The target is a coiled coil domain-containing protein from Chromatiales, and the binder is a nanobody, with each chain numbered sequentially from its first residue.

Target sequence: MNDTSARERFIASTKERLDQLNAEIDKLEARADEVRAESRRKLDAQREEMQQRRDELEKKLREVRAASEAQFDKLKLEAEHAWKAFRNSVNYFRSHFK

Starting binder sequence: EVQLVESGGGLVRAGGSLRLSCAASLRDYEGISLRFGWFRQDPGKEREFVAAIYWFSDITSYPDSVKGRFTISKDNARNAVYLQMNNLKPEDTAVYYCAVRLFGSSSRKYYQYWGQGTQVTVSS

Folding the sequences together gives this model.
Amino acid sequence: MNDTSARERFIASTKERLDQLNAEIDKLEARADEVRAESRRKLDAQREEMQQRRDELEKKLREVRAASEAQFDKLKLEAEHAWKAFRNSVNYFRSHFK
Amino acid sequence: EVQLVESGGGLVRAGGSLRLSCAASLRDYEGISLRFGWFRQDPGKEREFVAAIYWFSDITSYPDSVKGRFTISKDNARNAVYLQMNNLKPEDTAVYYCAVRLFGSSSRKYYQYWGQGTQVTVSS
Repeated sequence: MNDTSARERFIASTKERLDQLNAEIDKLEARADEVRAESRRKLDAQREEMQQRRDELEKKLREVRAASEAQFDKLKLEAEHAWKAFRNSVNYFRSHFK
Repeated sequence: EVQLVESGGGLVRAGGSLRLSCAASLRDYEGISLRFGWFRQDPGKEREFVAAIYWFSDITSYPDSVKGRFTISKDNARNAVYLQMNNLKPEDTAVYYCAVRLFGSSSRKYYQYWGQGTQVTVSS
């Protein structure tokens, strides 16, 4: 009962934070002419990295949604690690822009 | 599968207002991120981005051409998205489309599903 409420709050919070990072990515992509010259060849690889990390986070959140009470604490930690990996990939992507 | 149906278009004088609606069929959608958008298109031209809303955060985005005049909003209970258009100008005349992007690993398009469009005509 409280466990279900905590799970739903965790998922809702993570969806909000995911939207924030996705909006930031969209802003960066609109600034394609402001990419550093030395980074232009790396952009497709960086986009692929971000996409992979986002997909991993989505998978972990689905697992959290389906988790038993016994599984929730472990899967929550895994989802938080996936979130941090996604966030870090976005920060690295941002570093390629002037 | 997602189906989108726009409504609310019509003829209005310059300076007037219209509110567009987009009813979305999101049956069994369990994803963690989705974005609705409004686009508009003149005959013979490319579609132009008008507004977006990120469903779970209410973050919105607008190009300078409509910022301050247009507002995107949503209704979670009805799975509906709205575009309030104020201070309309003749250059806002276009077919307006609702669209949705479902985020996923294989998606390369900004938006996967589109409505049929609704005509907005602004007379001078």

Structures and outcomes alike come from computation: whether each change helped or hurt binding was predicted, and no experiment has tested it.

The first variant combined two changes in the binder, E to S at position 30 in CDR1 and Y to V at position 54 in CDR2. It ranked far lower than the parent sequence, the best design so far, which therefore stayed in place. Y54 had packed against the target's D19, N22 and A23 and hydrogen-bonded to D26, while E30 only grazed R62 and R65. The variant gave no dependable modelled pose. Valine is smaller and cannot hydrogen-bond through its side chain, a plausible cause, though the changes were not separated.

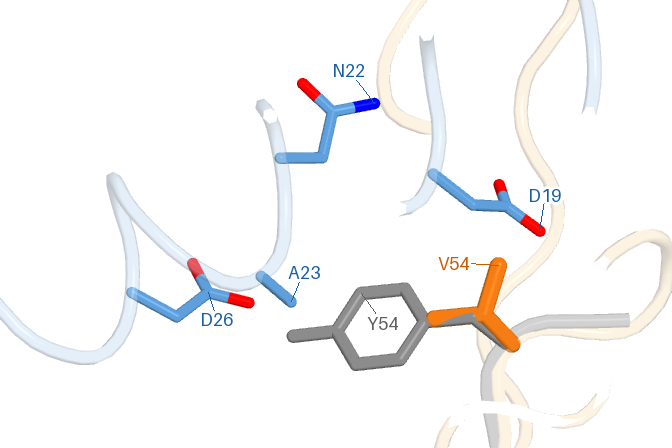
Y to V at position 54, with the old side chain in gray, the new one in orange and the target's D19, N22, A23 and D26 in blue. Dashes in these pictures mark polar contacts in a single prediction; the discussion ignores those that don't recur across predictions.

The second variant carried I to P at position 32 in CDR1 and S to L at position 57 in CDR2. Again the predicted ranking was far lower, and the parent sequence was kept. I32 had packed on K15, L18, L57, E58 and L61 of the target; S57 had hydrogen-bonded to D19 through both backbone and side chain. No trustworthy placement emerged for the variant. Leucine cannot replace the serine's side-chain hydrogen bond, and proline is smaller than isoleucine, so either change may have contributed.

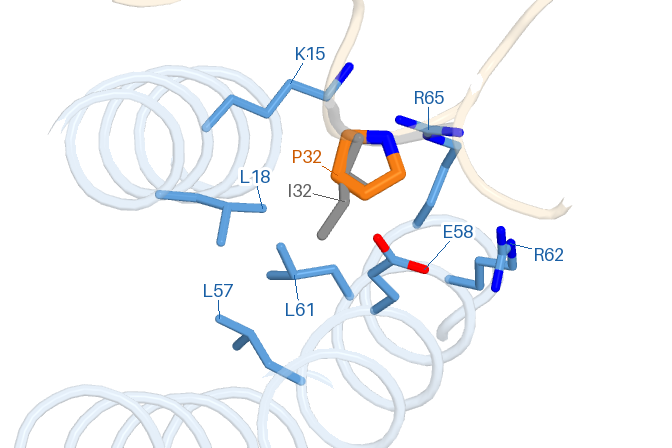
I to P at position 32, shown with the target's K15, L18, L57, E58, L61, R62 and R65.

Next came a single change in CDR3, S to D at position 105. This variant ranked higher and became the new parent sequence. The backbone hydrogen bond from S105 to the target's D55 was lost, leaving only a light touch. Elsewhere, G31 gained a backbone hydrogen bond to K15, and S33 gained hydrogen bonds to E58 through backbone and side chain, while I32 gave up L18, E58 and L61. An acid beside D55 is not an obvious improvement, so the benefit may lie in the CDR1 rearrangement.

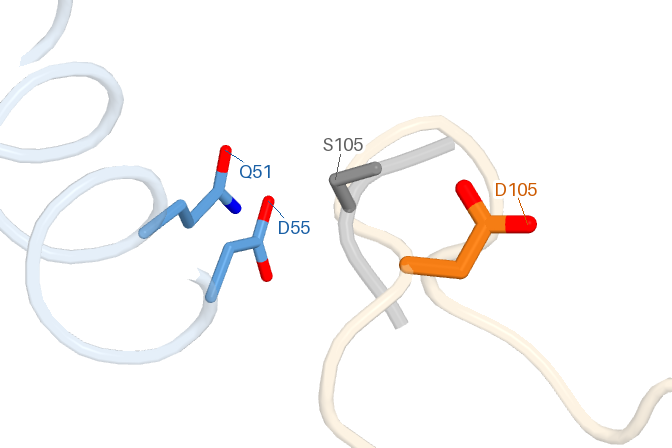
S to D at position 105, near the target's Q51 and D55.

Three changes were then made together: S to Q at position 33, Y to K at position 54 and F to H at position 103. The result ranked far lower than the parent sequence, which was retained. In the parent, S33 hydrogen-bonded to E58, Y54 held D19, N22, A23 and D26, and F103 in CDR3 packed on N22 and R54. The model found no reliable pose for the variant. All three side chains changed in size or polarity, and the trial cannot say which mattered.

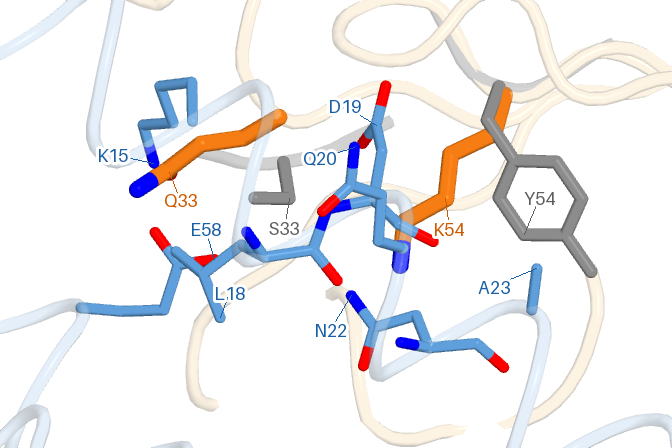
Y to K at position 54 and S to Q at position 33, with the target's K15, L18, D19, Q20, N22, A23 and E58.

The fifth variant altered three CDR1 residues: E to D at position 30, G to L at position 31 and R to K at position 35. It ranked higher, and all three changes were carried forward. D30 now formed salt bridges with the target's R62 and R65, where E30 had only packed on R65. L31 kept the backbone hydrogen bond to K15, and K35 kept the salt bridge with D26. I32 regained E58 and L61 and added R62, while S33 lost its hydrogen bonds to E58 and I59 its packing on D19. The new charge pairing at position 30 probably helped, but the changes were not tested apart.

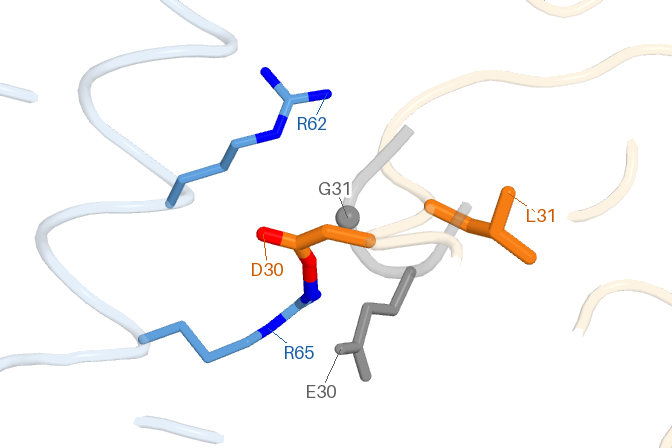
G to L at position 31 and E to D at position 30, with the target's R62 and R65.

A single CDR3 change followed, F to D at position 103. The variant ranked lower than the parent sequence, which stayed. F103 had no steady target contact in this parent. D103 formed a salt bridge with R62 but sat near the like-charged E58, and the binder shifted. I32 gained K15, F49 gained D26 and the Y54 side chain reached the backbone of N22, but S33 lost L18 and N22, and F56 lost K15. Repulsion from E58 may have offset the new salt bridge.

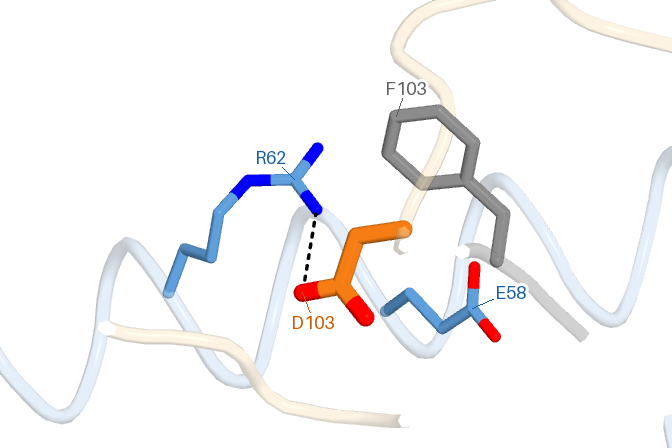
F to D at position 103, beside the target's E58 and R62.

The seventh variant joined L to K at position 34, K to N at position 35 and G to D at position 104. Its predicted binding ranked lower, so nothing was carried forward. N35 gave up the salt bridge with D26 for slight touches on K15 and D19, and K34 lost even the parent's faint contact with D19. D104 did gain a salt bridge with R65. The binder shifted, costing L31 its hydrogen bond to K15 and I32 its packing on E58 and L61. Loss of the positive charge facing D26 is a reasonable suspect among the three changes.

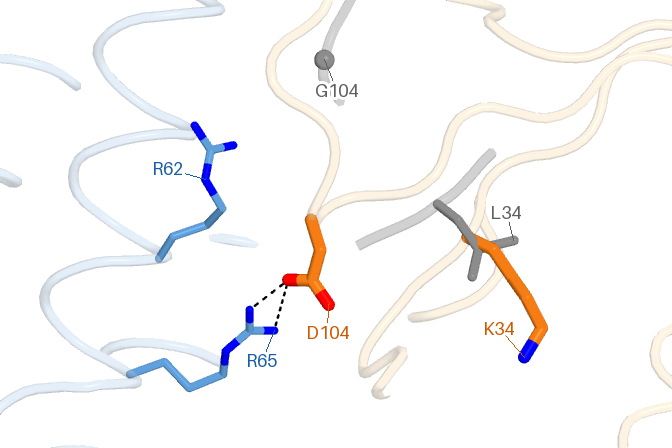
G to D at position 104 and L to K at position 34, with the target's R62 and R65.

Position 57 was then tested alone, with S to E. This variant ranked far lower, and the parent sequence stood. S57 had packed on D19 and hydrogen-bonded to it through backbone and side chain; with glutamate, the modelled complex lost any dependable pose. Putting a larger, negatively charged side chain against an aspartate would be expected to cause repulsion.

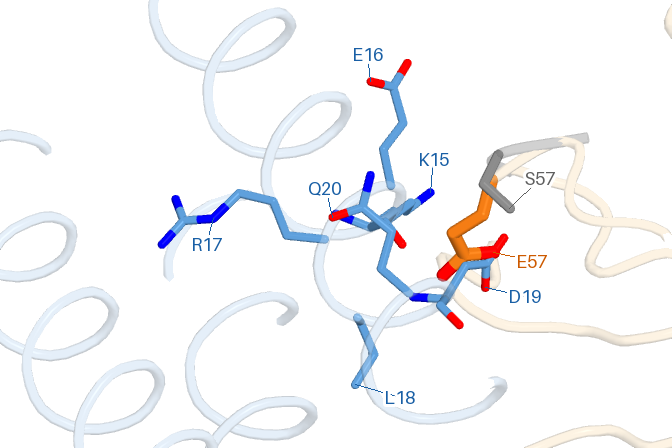
S to E at position 57, with the target's K15, E16, R17, L18, D19 and Q20.

The ninth variant paired L to E at position 34 with F to M at position 56 in CDR2. It fell far below the parent sequence in the ranking and was dropped. M56 kept F56's packing on K15 and backbone hydrogen bond to D19, and added A12. E34 packed on N22 but lay close to the like-charged E58. The pose moved: F103 gained K15 and L18, and G104 gained a backbone hydrogen bond to E58, but I32 lost E58, L61 and R62. The acid near E58 may have contributed, though the pair was not separated.

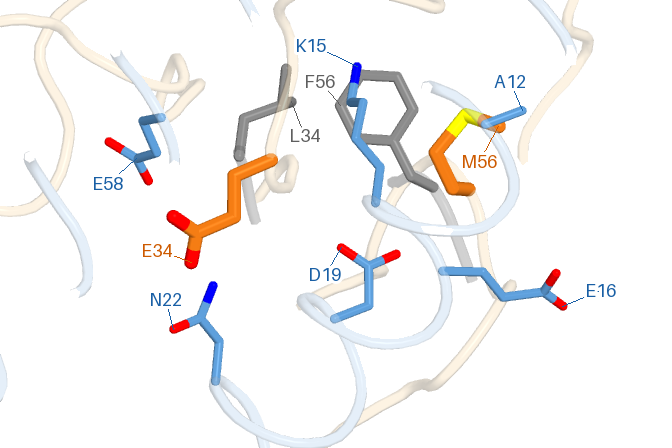
F to M at position 56 and L to E at position 34, with the target's A12, K15, E16, D19, N22 and E58.

I to N at position 32 was the only change in the tenth variant. It ranked far lower, leaving the parent sequence in place. I32 had packed on E58, L61 and R62, whereas the variant had no well-defined predicted pose. Asparagine is polar and offers less greasy surface to L61, which probably weakened this contact.

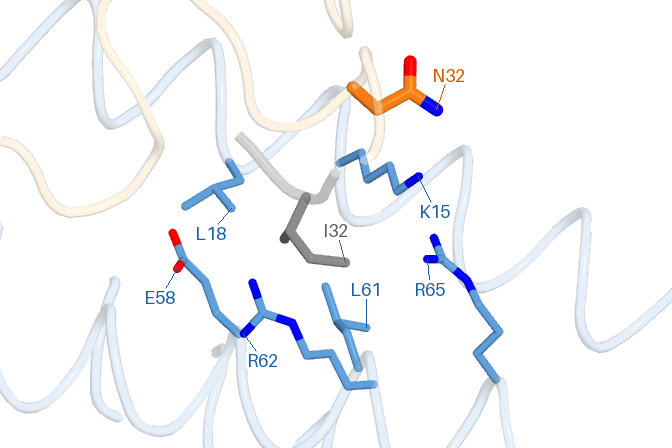
I to N at position 32, with the target's K15, L18, E58, L61, R62 and R65.

The eleventh variant brought together D to N at position 30 and F to I at position 56. Far lower was its predicted rank, and neither change was kept. D30 had made salt bridges with R62 and R65, and F56 had packed on K15 while its backbone hydrogen-bonded to D19. The model could not place the variant with confidence. Asparagine removes the charge facing two arginines and isoleucine removes an aromatic ring; the effects remain entangled.

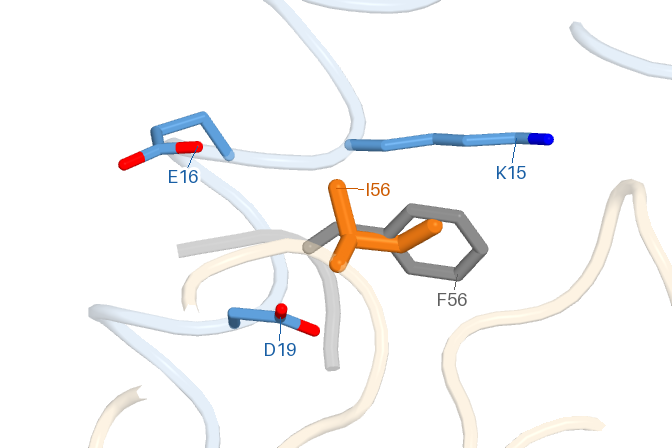
F to I at position 56, with the target's K15, E16 and D19.

Y to K at position 54 then appeared by itself. The variant ranked far lower, and the parent sequence was unchanged. Y54's packing on D19, N22 and A23 and hydrogen bond to D26 gave way to no reliable pose. Lysine's charge might have suited D19 and D26, so the loss suggests that the aromatic ring matters more here.

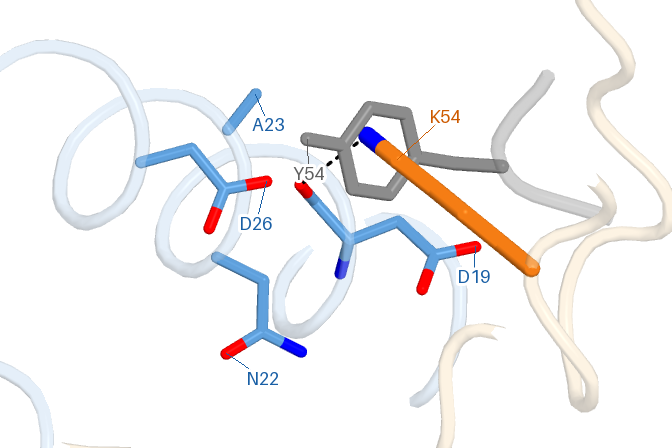
Y to K at position 54, with the target's D19, N22, A23 and D26.

Two CDR1 changes made up the thirteenth variant, D to G at position 30 and I to Y at position 32. It ranked far lower, and the parent sequence continued. G30 had no steady contact in place of D30's salt bridges with R62 and R65. Y32 packed on Q51 and R54 instead of E58, L61 and R62, in a different overall pose. Glycine's missing charge and tyrosine's greater bulk could each have contributed.

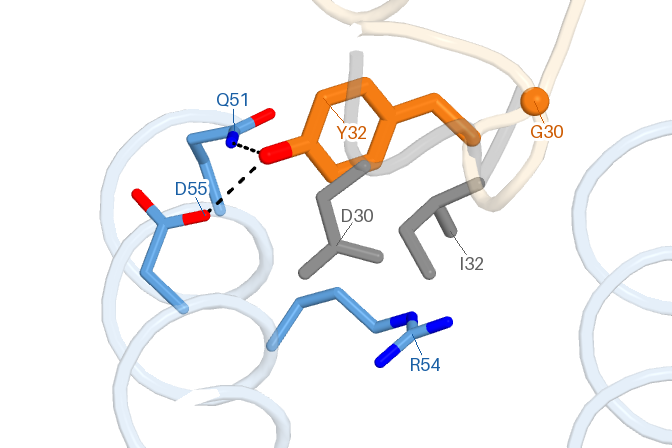
I to Y at position 32 and D to G at position 30, with the target's Q51, R54 and D55.

The fourteenth variant combined F to H at position 56 with D to S at position 105, restoring the starting serine there. It ranked higher and became the new parent sequence. H56 preserved the packing on K15 and the backbone hydrogen bond to D19; S105 only skimmed D55. Y29 gained packing and a backbone hydrogen bond at R62, and F103 a backbone hydrogen bond to R54, while I32 lost L61 and S33 lost L18. Histidine keeps an aromatic ring, which may explain why the site tolerated it, but the contacts do not show which change brought the gain.

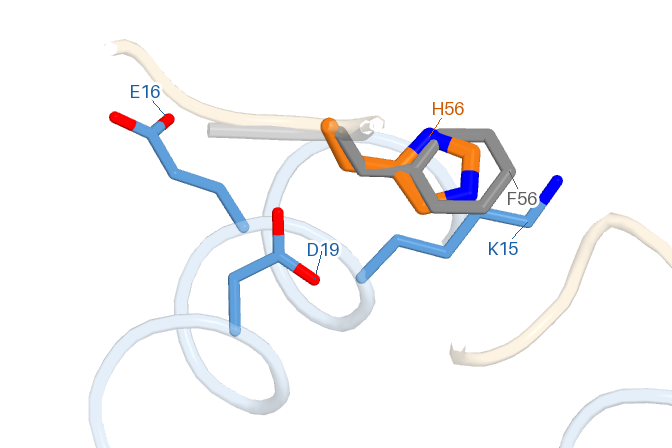
F to H at position 56, with the target's K15, E16 and D19.

In CDR3, G to Y at position 104 was joined by S to V at position 107. The variant ranked far lower and was not adopted. Y104 packed on I25, E29 and R47 and hydrogen-bonded to D26, whereas G104 had barely met D55 and E58; position 107 had no steady contact before or after. The binder shifted, and Y29 lost R62 and L31 lost K15. Tyrosine's bulk probably forced the move, at a cost its own contacts did not repay.

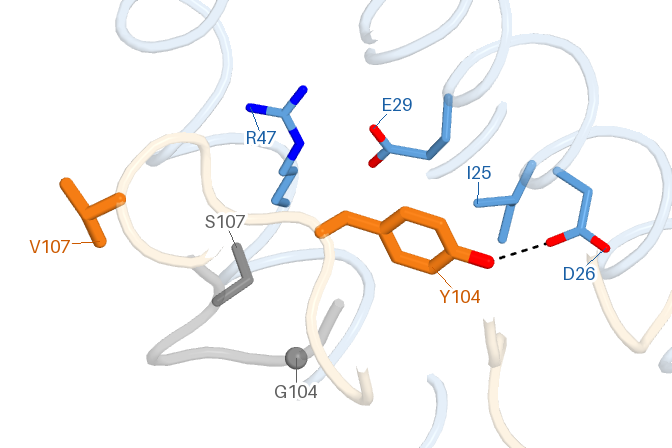
G to Y at position 104 and S to V at position 107, with the target's I25, D26, E29 and R47.

The sixteenth variant made the changes I to D at position 32 and I to N at position 59 in CDR2. Its predicted rank was far lower, and the parent sequence remained. I32 had packed on E58 and R62, and I59 on D19, Q20 and A23; no convincing pose survived. Both changes replaced a greasy side chain with a polar one, and the aspartate would also face E58.

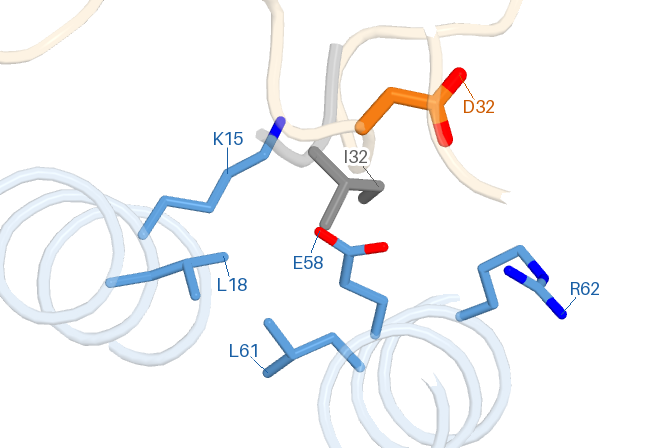
I to D at position 32, with the target's K15, L18, E58, L61 and R62.

S to I at position 33 and Y to G at position 54 formed the next pair. Together they ranked far lower, so the parent sequence held. S33 had hydrogen-bonded to N22, and Y54 had kept its packing on D19, N22 and A23 and its hydrogen bond to D26. The variant's modelled placement was unreliable. Glycine has no side chain to supply Y54's contacts, although the isoleucine may also have hurt.

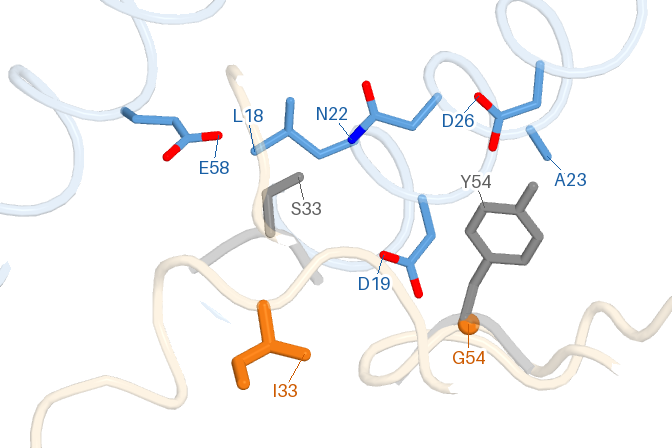
Y to G at position 54 and S to I at position 33, with the target's L18, D19, N22, A23, D26 and E58.

The last variant changed Y to L at position 29 and L to Y at position 31, both in CDR1. It ranked about level with the parent sequence, which was therefore kept. L29 lost the packing and backbone hydrogen bond at R62, Y31 lost the backbone hydrogen bond to K15, and F103 lost its own to R54. In return, D30 packed on R62 and formed salt bridges with R62 and R65. These gains and losses may roughly cancel.

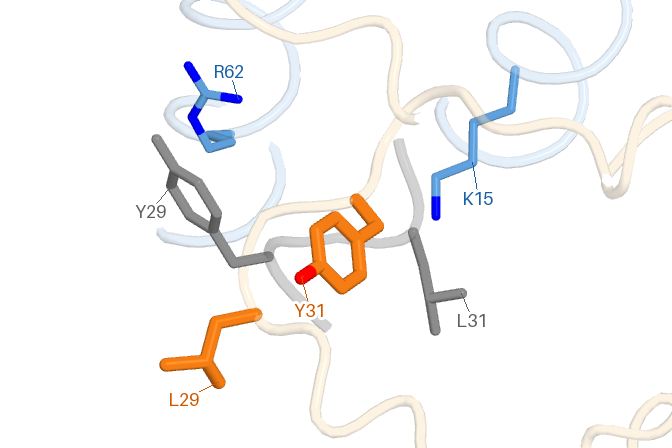
Y to L at position 29 and L to Y at position 31, with the target's K15 and R62.

The best design overall was thus the fourteenth variant, predicted to rank far higher than the starting binder. It differs from the start by D30, L31, K35 and H56.

Final binder sequence: EVQLVESGGGLVRAGGSLRLSCAASLRDYDLISLKFGWFRQDPGKEREFVAAIYWHSDITSYPDSVKGRFTISKDNARNAVYLQMNNLKPEDTAVYYCAVRLFGSSSRKYYQYWGQGTQVTVSS

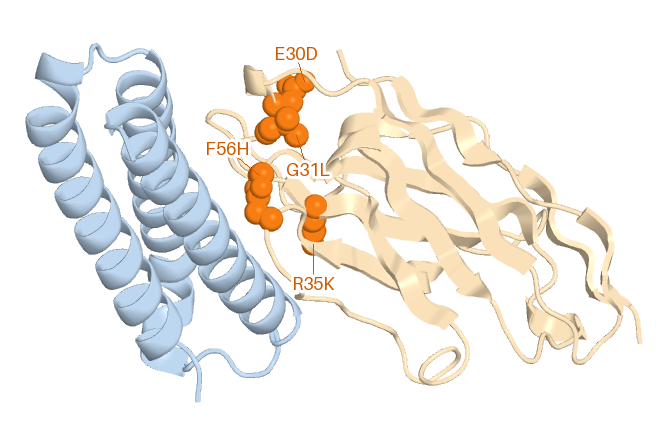
The whole final complex, with the target in pale blue, the binder in pale orange and the side chains that differ from the start as orange spheres.

For this target, the predictions favor a binder built around Y54, I32 and S57. Position 54 wants tyrosine, whose ring packs on D19, N22 and A23 while its side chain hydrogen-bonds to D26; lysine alone was enough to lose the pose, and valine and glycine failed in combinations. Position 32 wants a greasy, branched side chain of isoleucine's size against E58 and R62. Asparagine failed there alone, and proline, tyrosine and aspartate failed alongside other changes. Position 57 wants a small hydrogen-bonding residue beside D19, and an acid should be avoided.

Other lessons are less certain. An acid at position 30 suits R62 and R65, and a positive charge at position 35 suits D26, but their replacements were tested only in company. An aromatic residue seems preferable at position 56, where histidine appeared in a higher-ranked variant and methionine and isoleucine in far lower ones, always with a second change. Position 59 probably favors a greasy residue, and position 33 a small polar one. At position 103, phenylalanine is favored over aspartate. Glycine looks safest at position 104, while position 105 accepted both serine and aspartate. Above all, the predictions advise against placing new acids near D19 or E58, and against counting a new contact as a gain when it shifts the binder away from its established ones.